Target, the DUF5659 domain-containing protein from Bacteria: MKKPLAFHDIYCVAFADLKGIPIKLTREGNRVIFLLPDEPNTYRVLGEFNNNPSLPLLDFVTHLKKIRAQMIALRG
Starting binder, a nanobody numbered sequentially from its first residue: QVQLQESGGGLVQAGGSLRLSCAASGNISSIDSTGWYRQAPGKEREFVAAIFTNGIPVYADSVKGRFTISRDNAKNTVYLQMNSLKPEDTAVYYCASNFRTYWGQGTQVTVSS

Folding the sequences together gives this model.
Amino acid sequence: MKKPLAFHDIYCVAFADLKGIPIKLTREGNRVIFLLPDEPNTYRVLGEFNNNPSLPLLDFVTHLKKIRAQMIALRG
Amino acid sequence: QVQLQESGGGLVQAGGSLRLSCAASGNISSIDSTGWYRQAPGKEREFVAAIFTNGIPVYADSVKGRFTISRDNAKNTVYLQMNSLKPEDTAVYYCASNFRTYWGQGTQVTVSS
């Protein structure tokens, strides 16, 4: 129901993706921005990210590479 | 690039209050969130509070109910109102934006017993 949250930071978005938050990408001019749902679960996950969580490092890297690949494909 | 400048630190007695400010300049449109981290001597830098561009705040458990983060979009400034201060709150407080991407130089908060 609410307008999605727009983010520029790929690192918080990759963490959100790892945690199962649905991520949309869209073009804004020559840039790609990341859209996250404006709901309580999103804020909980982003708060967790702020607390410097422990997680399997390479799982995070996998999600980061996935989001980056999607970003590149959308720009191209 | 984003530049962040903290102000408002100082010495205060336990139970007292301080308000920290973080003024942002540069590429303001790229800021997704702004927040505060703190580092006491010999300890790791820890999250305190952050606020997203839509005004929704998040807090570390240790400060909930005592600290309030807010933003003034006209001034590109984020505030941390710190109430009921404890000696354990003594630290250098750093403003940061975009989840540890851009940092201020820090402001000392000292809470005496």

The structures here are computed, and so are the verdicts on binding, which reflect how good each modelled interface looks and have no experiment behind them.

## Ile28 to Thr, Ser29 to Phe, Phe52 to Tyr

Does a design with Ile28 to Thr and Ser29 to Phe in the binder's first loop (CDR1), plus Phe52 to Tyr in its second (CDR2), retain less affinity for the target than the starting design?

Prediction: Yes, it retains less, so the start remains the working design. Tyr52 keeps Phe52's packing on the target's Phe7, Tyr43 and Leu46, and its hydroxyl allows a new hydrogen bond to Asn50. Against that, binder Tyr37 loses its own bond to Asn50. Phe29 now lies against target Arg31, where Ser29 only grazed His8. Residue 28 has no steady contact either way. The contacts don't settle which substitution costs the most.

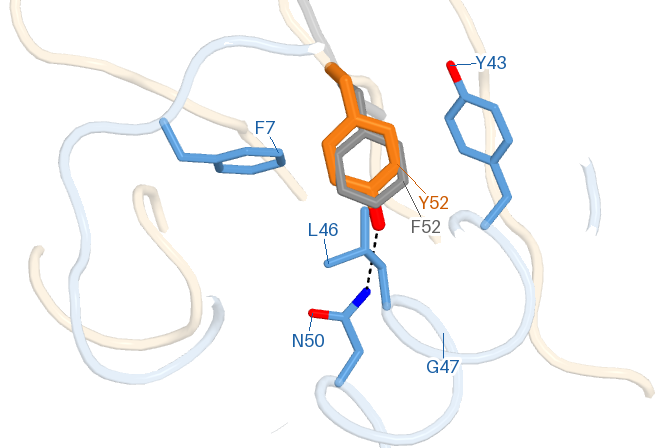
Phe52 to Tyr, with the old side chain in gray, the new one in orange, and the target's Phe7, Tyr43, Leu46, Gly47 and Asn50 in blue. Only one of the repeated predictions is pictured each time, with dashes for its possible hydrogen bonds; the text goes by what most predictions agree on, which may be fewer bonds.

## Ile56 to Asp, Phe99 to Trp

Would Ile56 to Asp in CDR2, together with Phe99 to Trp in the third loop (CDR3), help or hurt the interaction with the target?

Prediction: Hurt, and by a wide margin; neither substitution is kept. In the working design, Ile56 packs on target Tyr43, while Phe99 packs on Phe7, Asp9, Cys12, Phe49 and Asn50. The model can't place either new side chain reliably, so their contacts can't be read. A charged Asp is probably a poor stand-in for a greasy Ile beside Tyr43, but the pair doesn't reveal how the damage divides.

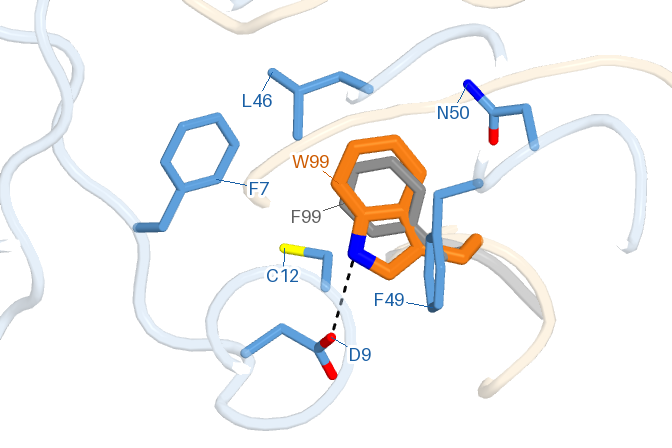
Phe99 to Trp, with the target's Phe7, Asp9, Cys12, Leu46, Phe49 and Asn50.

## Asn54 to Ile, Arg100 to Lys

Does the design with Asn54 to Ile in CDR2 and Arg100 to Lys in CDR3 bind the target less or more avidly than the working design?

Prediction: Less avidly, so both residues stay as they were. Asn54 had packed on target Leu5 and hydrogen-bonded to Tyr43; Arg100 had packed on Asn52. Neither replacement has a dependable modelled position. One likely factor is that Ile's side chain cannot hydrogen-bond to Tyr43 as Asn54 did, though Lys100 could share the blame.

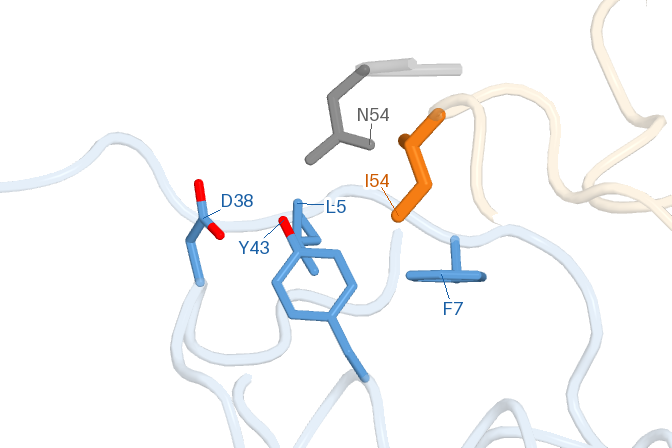
Asn54 to Ile, with the target's Leu5, Phe7, Asp38 and Tyr43.

## Ile28 to Thr, Phe52 to Tyr, Val58 to Gln

Two substitutions return, Ile28 to Thr and Phe52 to Tyr, now joined by Val58 to Gln in CDR2. Does this design retain less affinity than the working design?

Prediction: No, it holds more, and all three substitutions are carried forward. Tyr52 again keeps its packing and adds a bond to target Asn50. Val58 only packed on Gly47, whereas Gln58 hydrogen-bonds to the backbone of Tyr43 and Gly47 and to Asn50. Gln's polar side chain probably suits this patch better, although no design here tests it alone. Asn54 loses its packing on Leu5.

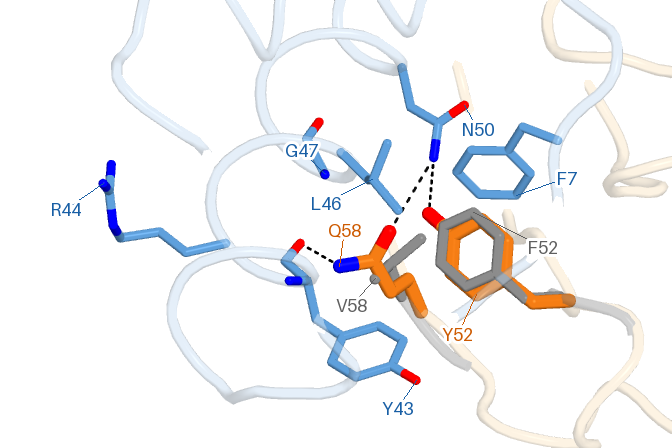
Phe52 to Tyr and Val58 to Gln, with the target's Phe7, Tyr43, Arg44, Leu46, Gly47 and Asn50.

## Ser30 to Ile, Asp32 to Glu

Would Ser30 to Ile and Asp32 to Glu, both in CDR1, help or hurt the interaction?

Prediction: Hurt; the working design is unchanged. Asp32 packs on the target's Phe7 and His8 and hydrogen-bonds to His8 and to the backbone of His8 and Asp9. Glu32 keeps all of this except the bond to Asp9. Its charge is the same, so its extra length may be what fits less well. Ile30 loses Ser30's light touch on His8, and Gln58 loses its bond to Asn50. New contacts from Tyr52, Asn54 and Arg100 don't make up the difference.

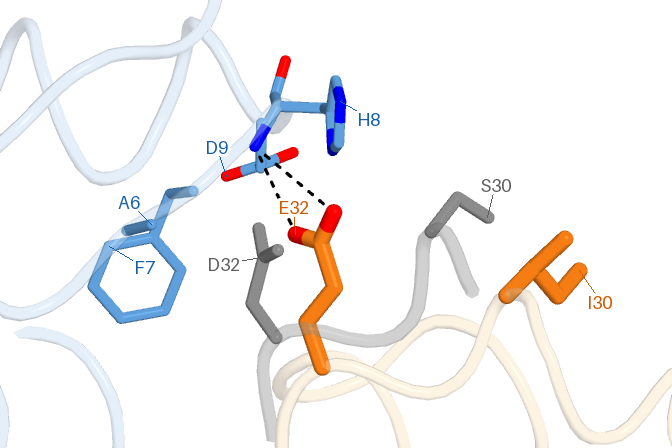
Asp32 to Glu and Ser30 to Ile, with the target's Ala6, Phe7, His8 and Asp9.

## Ser33 to Glu, Ile56 to Val

Does the design with Ser33 to Glu in CDR1 and Ile56 to Val in CDR2 bind less or more avidly than the working design?

Prediction: More avidly, so both substitutions join the working design. Val56 is smaller than Ile56 but still packs on target Tyr43. Glu33 just reaches Asn50, which Ser33 did not. Nearby, Arg100 gains a hydrogen bond to the backbone of Asn50, and Phe99 trades packing on Asn50 for packing on Asp9. These changes are modest, and the two substitutions can't be told apart.

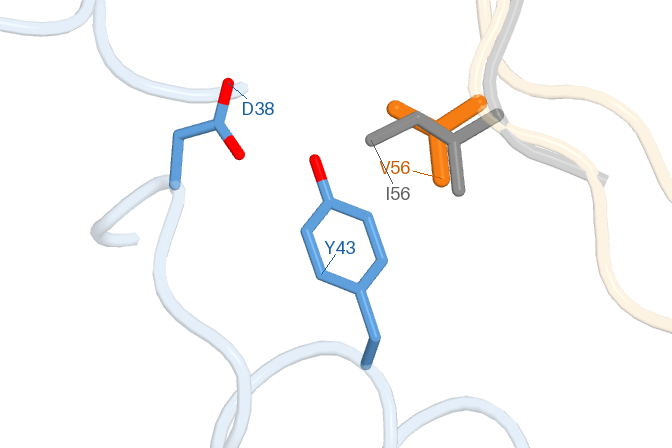
Ile56 to Val, with the target's Asp38 and Tyr43.

## Ser30 to Thr, Phe99 to Tyr, Arg100 to Met

Does a design with Ser30 to Thr in CDR1, plus Phe99 to Tyr and Arg100 to Met in CDR3, retain less affinity than the working design?

Prediction: Yes, far less, and none of the three is kept. Ser30's backbone hydrogen bond to target His8 disappears. Tyr99 gives up packing on Asp9 and Leu46, gaining only Asn50. Met100 has no steady contact, whereas Arg100 had bonded to the backbone of Asn50, and Tyr52 loses its bond to Asn50 as well. With so much lost together, no single substitution can be blamed.

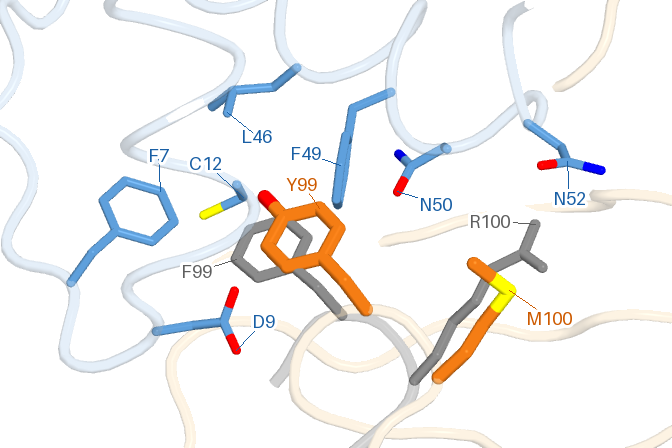
Phe99 to Tyr and Arg100 to Met, with the target's Phe7, Asp9, Cys12, Leu46, Phe49, Asn50 and Asn52.

## Asp32 to Asn

Would Asp32 to Asn, on its own in CDR1, help or hurt the interaction?

Prediction: Hurt badly; Asp32 stays. Asn32 still packs on target Phe7 but loses the packing on His8 and every hydrogen bond to His8 and Asp9. Since Asn is close to Asp in size but uncharged, the missing negative charge is a plausible cause. Ser30 and Gln58 also lose hydrogen bonds, to His8 and Asn50.

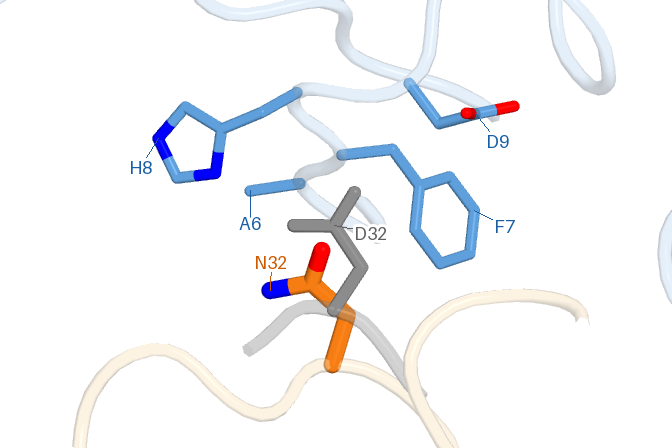
Asp32 to Asn, with the target's Ala6, Phe7, His8 and Asp9.

## Arg100 to Met

Does Arg100 to Met, now tried alone, make the design bind less or more avidly than the working design?

Prediction: Less avidly, so Arg100 stays. Met100 packs on target Phe49, but its side chain can't replace Arg100's hydrogen bond to the backbone of Asn50. Tyr52 also loses its packing on Phe7, and Gln58 its bond to Asn50. This substitution is therefore enough to weaken predicted binding, though the drop is smaller than when Thr30 and Tyr99 came with it.

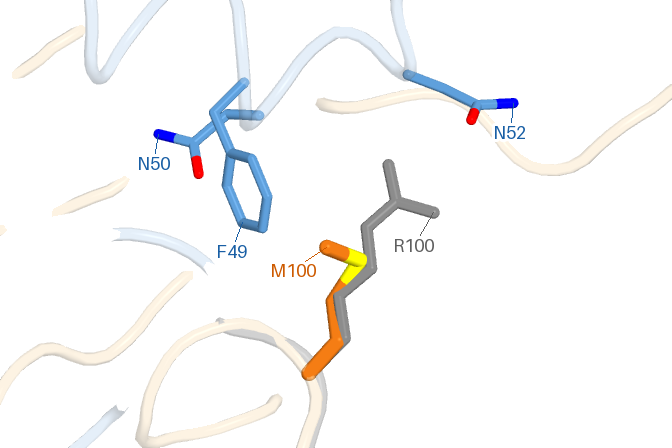
Arg100 to Met, with the target's Phe49, Asn50 and Asn52.

## Asp32 to Ala

Does the Asp32 to Ala design retain less affinity than the working design?

Prediction: Yes, it retains less, and Asp32 stays again. Ala32 touches only target Phe7, and its small, nonpolar side chain can't make Asp32's hydrogen bonds to His8 and Asp9. Ser30's backbone bond to His8 goes too. The predicted loss is nonetheless milder than with Asn32, which the contacts don't explain.

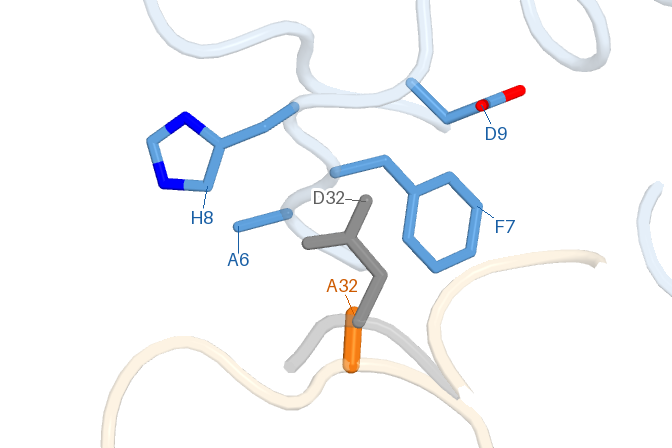
Asp32 to Ala, with the target's Ala6, Phe7, His8 and Asp9.

## Phe99 to Leu, Arg100 to Asn

Would Phe99 to Leu and Arg100 to Asn, neighbours in CDR3, help or hurt the interaction?

Prediction: Hurt severely; neither is carried forward. Leu99 packs only on target Cys12 and Phe49, giving up Phe7, Asp9 and Leu46. Asn100 has no steady contact, so the bond to the backbone of Asn50 is gone. Leu's lack of an aromatic ring may matter, but this pair alone can't separate the two effects.

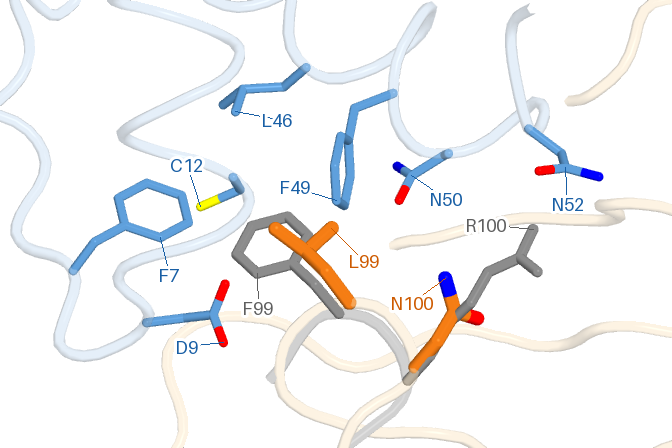
Phe99 to Leu and Arg100 to Asn, with the target's Phe7, Asp9, Cys12, Leu46, Phe49, Asn50 and Asn52.

## Phe99 to Leu

With Arg100 left in place, does Phe99 to Leu make the design bind less or more avidly than the working design?

Prediction: Far less avidly, so Phe99 stays. Leu99 again reaches only target Cys12 and Phe49, which shows that this substitution is enough for a large predicted loss. Tyr37 gains a hydrogen bond to Asn50 and Gln58 packs on Tyr43, but Gln58 loses its bond to Asn50 and Ser30 its backbone bond to His8.

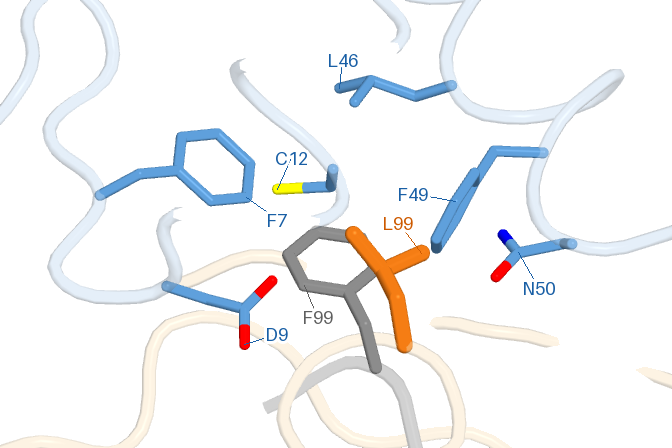
Phe99 to Leu, with the target's Phe7, Asp9, Cys12, Leu46, Phe49 and Asn50.

## Phe99 to Ala

Does the Phe99 to Ala design retain less affinity than the working design?

Prediction: Yes, it retains less, and Phe99 stays. Ala99 packs only on target Phe49, probably because it is too small to cover the rest of Phe99's site. Tyr52 gains packing on Leu5 and Arg100 on Asn52, while Gln58 loses its bond to Asn50. Oddly, the predicted harm is less than with the larger Leu99, and the contacts don't say why.

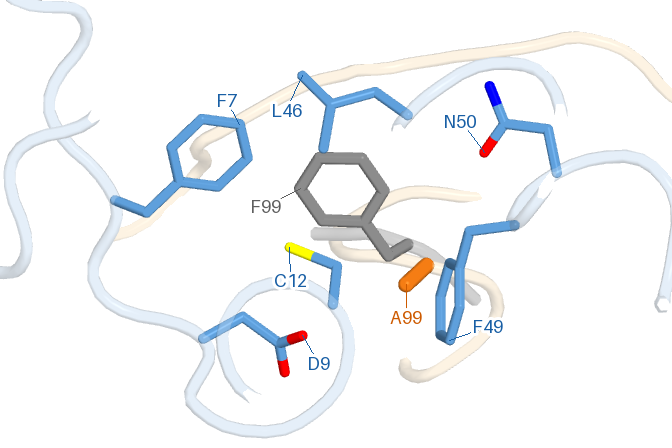
Phe99 to Ala, with the target's Phe7, Asp9, Cys12, Leu46, Phe49 and Asn50.

## Asp32 to Phe

Would Asp32 to Phe help or hurt the interaction?

Prediction: Hurt, by a large margin; Asp32 stays. Phe32 packs on target Phe7 and Asp9, yet its nonpolar ring can't supply the hydrogen bonds that Asp32 makes to His8 and Asp9. Tyr52 and Gln58 both lose their bonds to Asn50, and Ser30 its backbone bond to His8. Extra packing from Phe99 on Asn50 doesn't compensate.

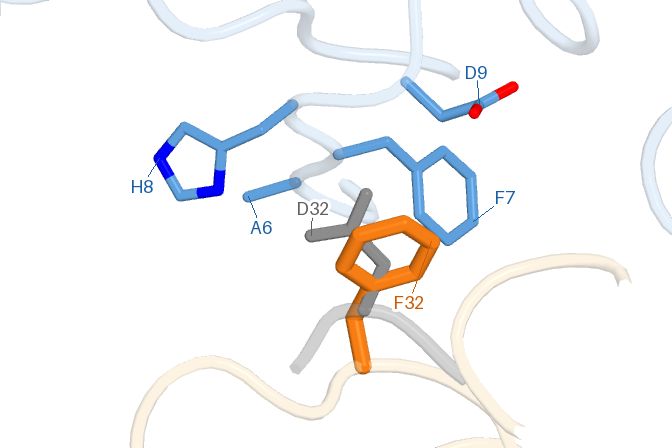
Asp32 to Phe, with the target's Ala6, Phe7, His8 and Asp9.

## Glu33 to Gln

Does Glu33 to Gln in CDR1 make the design bind less or more avidly than the working design?

Prediction: About equally avidly, so Glu33 is kept. Gln33 hydrogen-bonds to target Asn50, which Glu33 only brushed. Elsewhere Arg100 swaps its bond to the backbone of Asn50 for packing on Asn52, Phe99 swaps Asp9 for Asn50, and Ser30 loses its backbone bond to His8. Gains and losses may simply cancel.

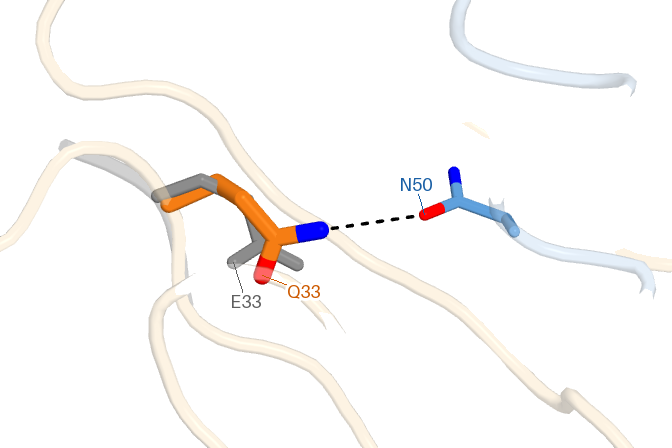
Glu33 to Gln, with the target's Asn50.

## Thr34 to Ile

Does Thr34 to Ile, also in CDR1, leave the design with less affinity than the working design?

Prediction: No, it holds more, and Ile34 is carried forward. Neither Thr34 nor Ile34 has a steady contact with the target, so the contacts can't explain the gain. Ile is more hydrophobic and may help the binder hold its own shape, but that is only a guess.

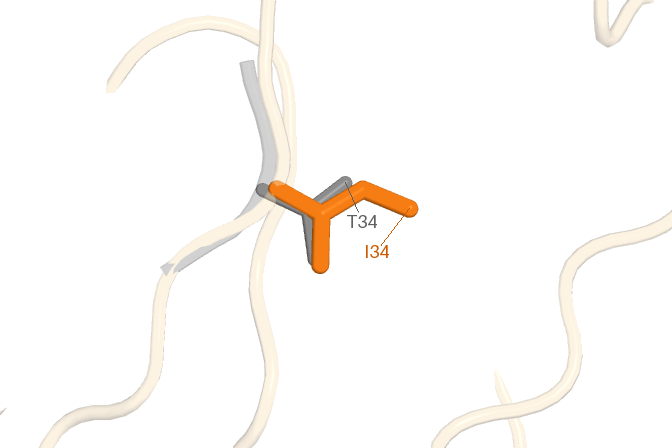
Thr34 to Ile, with no target residue close enough to be drawn.

## The overall best

The design carrying Ile34 is the best of all, and is predicted to bind far better than the start. It combines Thr28, Glu33, Ile34, Tyr52, Val56 and Gln58.

Final design: QVQLQESGGGLVQAGGSLRLSCAASGNTSSIDEIGWYRQAPGKEREFVAAIYTNGVPQYADSVKGRFTISRDNAKNTVYLQMNSLKPEDTAVYYCASNFRTYWGQGTQVTVSS

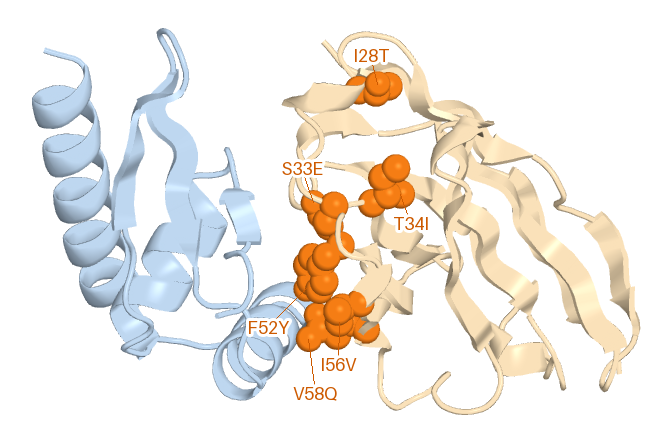
The whole final complex, with the target in pale blue, the binder in pale orange, and the side chains that differ from the start as orange spheres.

## What this target wants from a binder

The predictions favor a negatively charged Asp at binder position 32, facing target Phe7, His8 and Asp9. Asn, Ala and Phe each fare worse alone; Glu does too, though only alongside Ile30. Avoid losing the hydrogen bonds here, even in exchange for more packing.

Position 99 calls for Phe, set among Phe7, Asp9, Cys12, Leu46 and Phe49. Leu and Ala are worse on their own, while Trp and Tyr appear only in losing combinations. Beside it, Arg100 is favored for its bond to the backbone of Asn50. Met is worse alone; Lys and Asn are untested alone.

In CDR2, Tyr52 and Gln58 offer both contact and hydrogen bonds around Tyr43 and Asn50, but they arrived together, so their separate worth is open. A polar Asn at 54 looks useful beside Tyr43 and Asp38, and a small hydrophobic residue at 56 suits Tyr43, where Asp appears only in a much weaker design.

Position 33 accepts Glu or Gln equally. Ile34 is a reminder that a residue can improve a prediction without touching the target.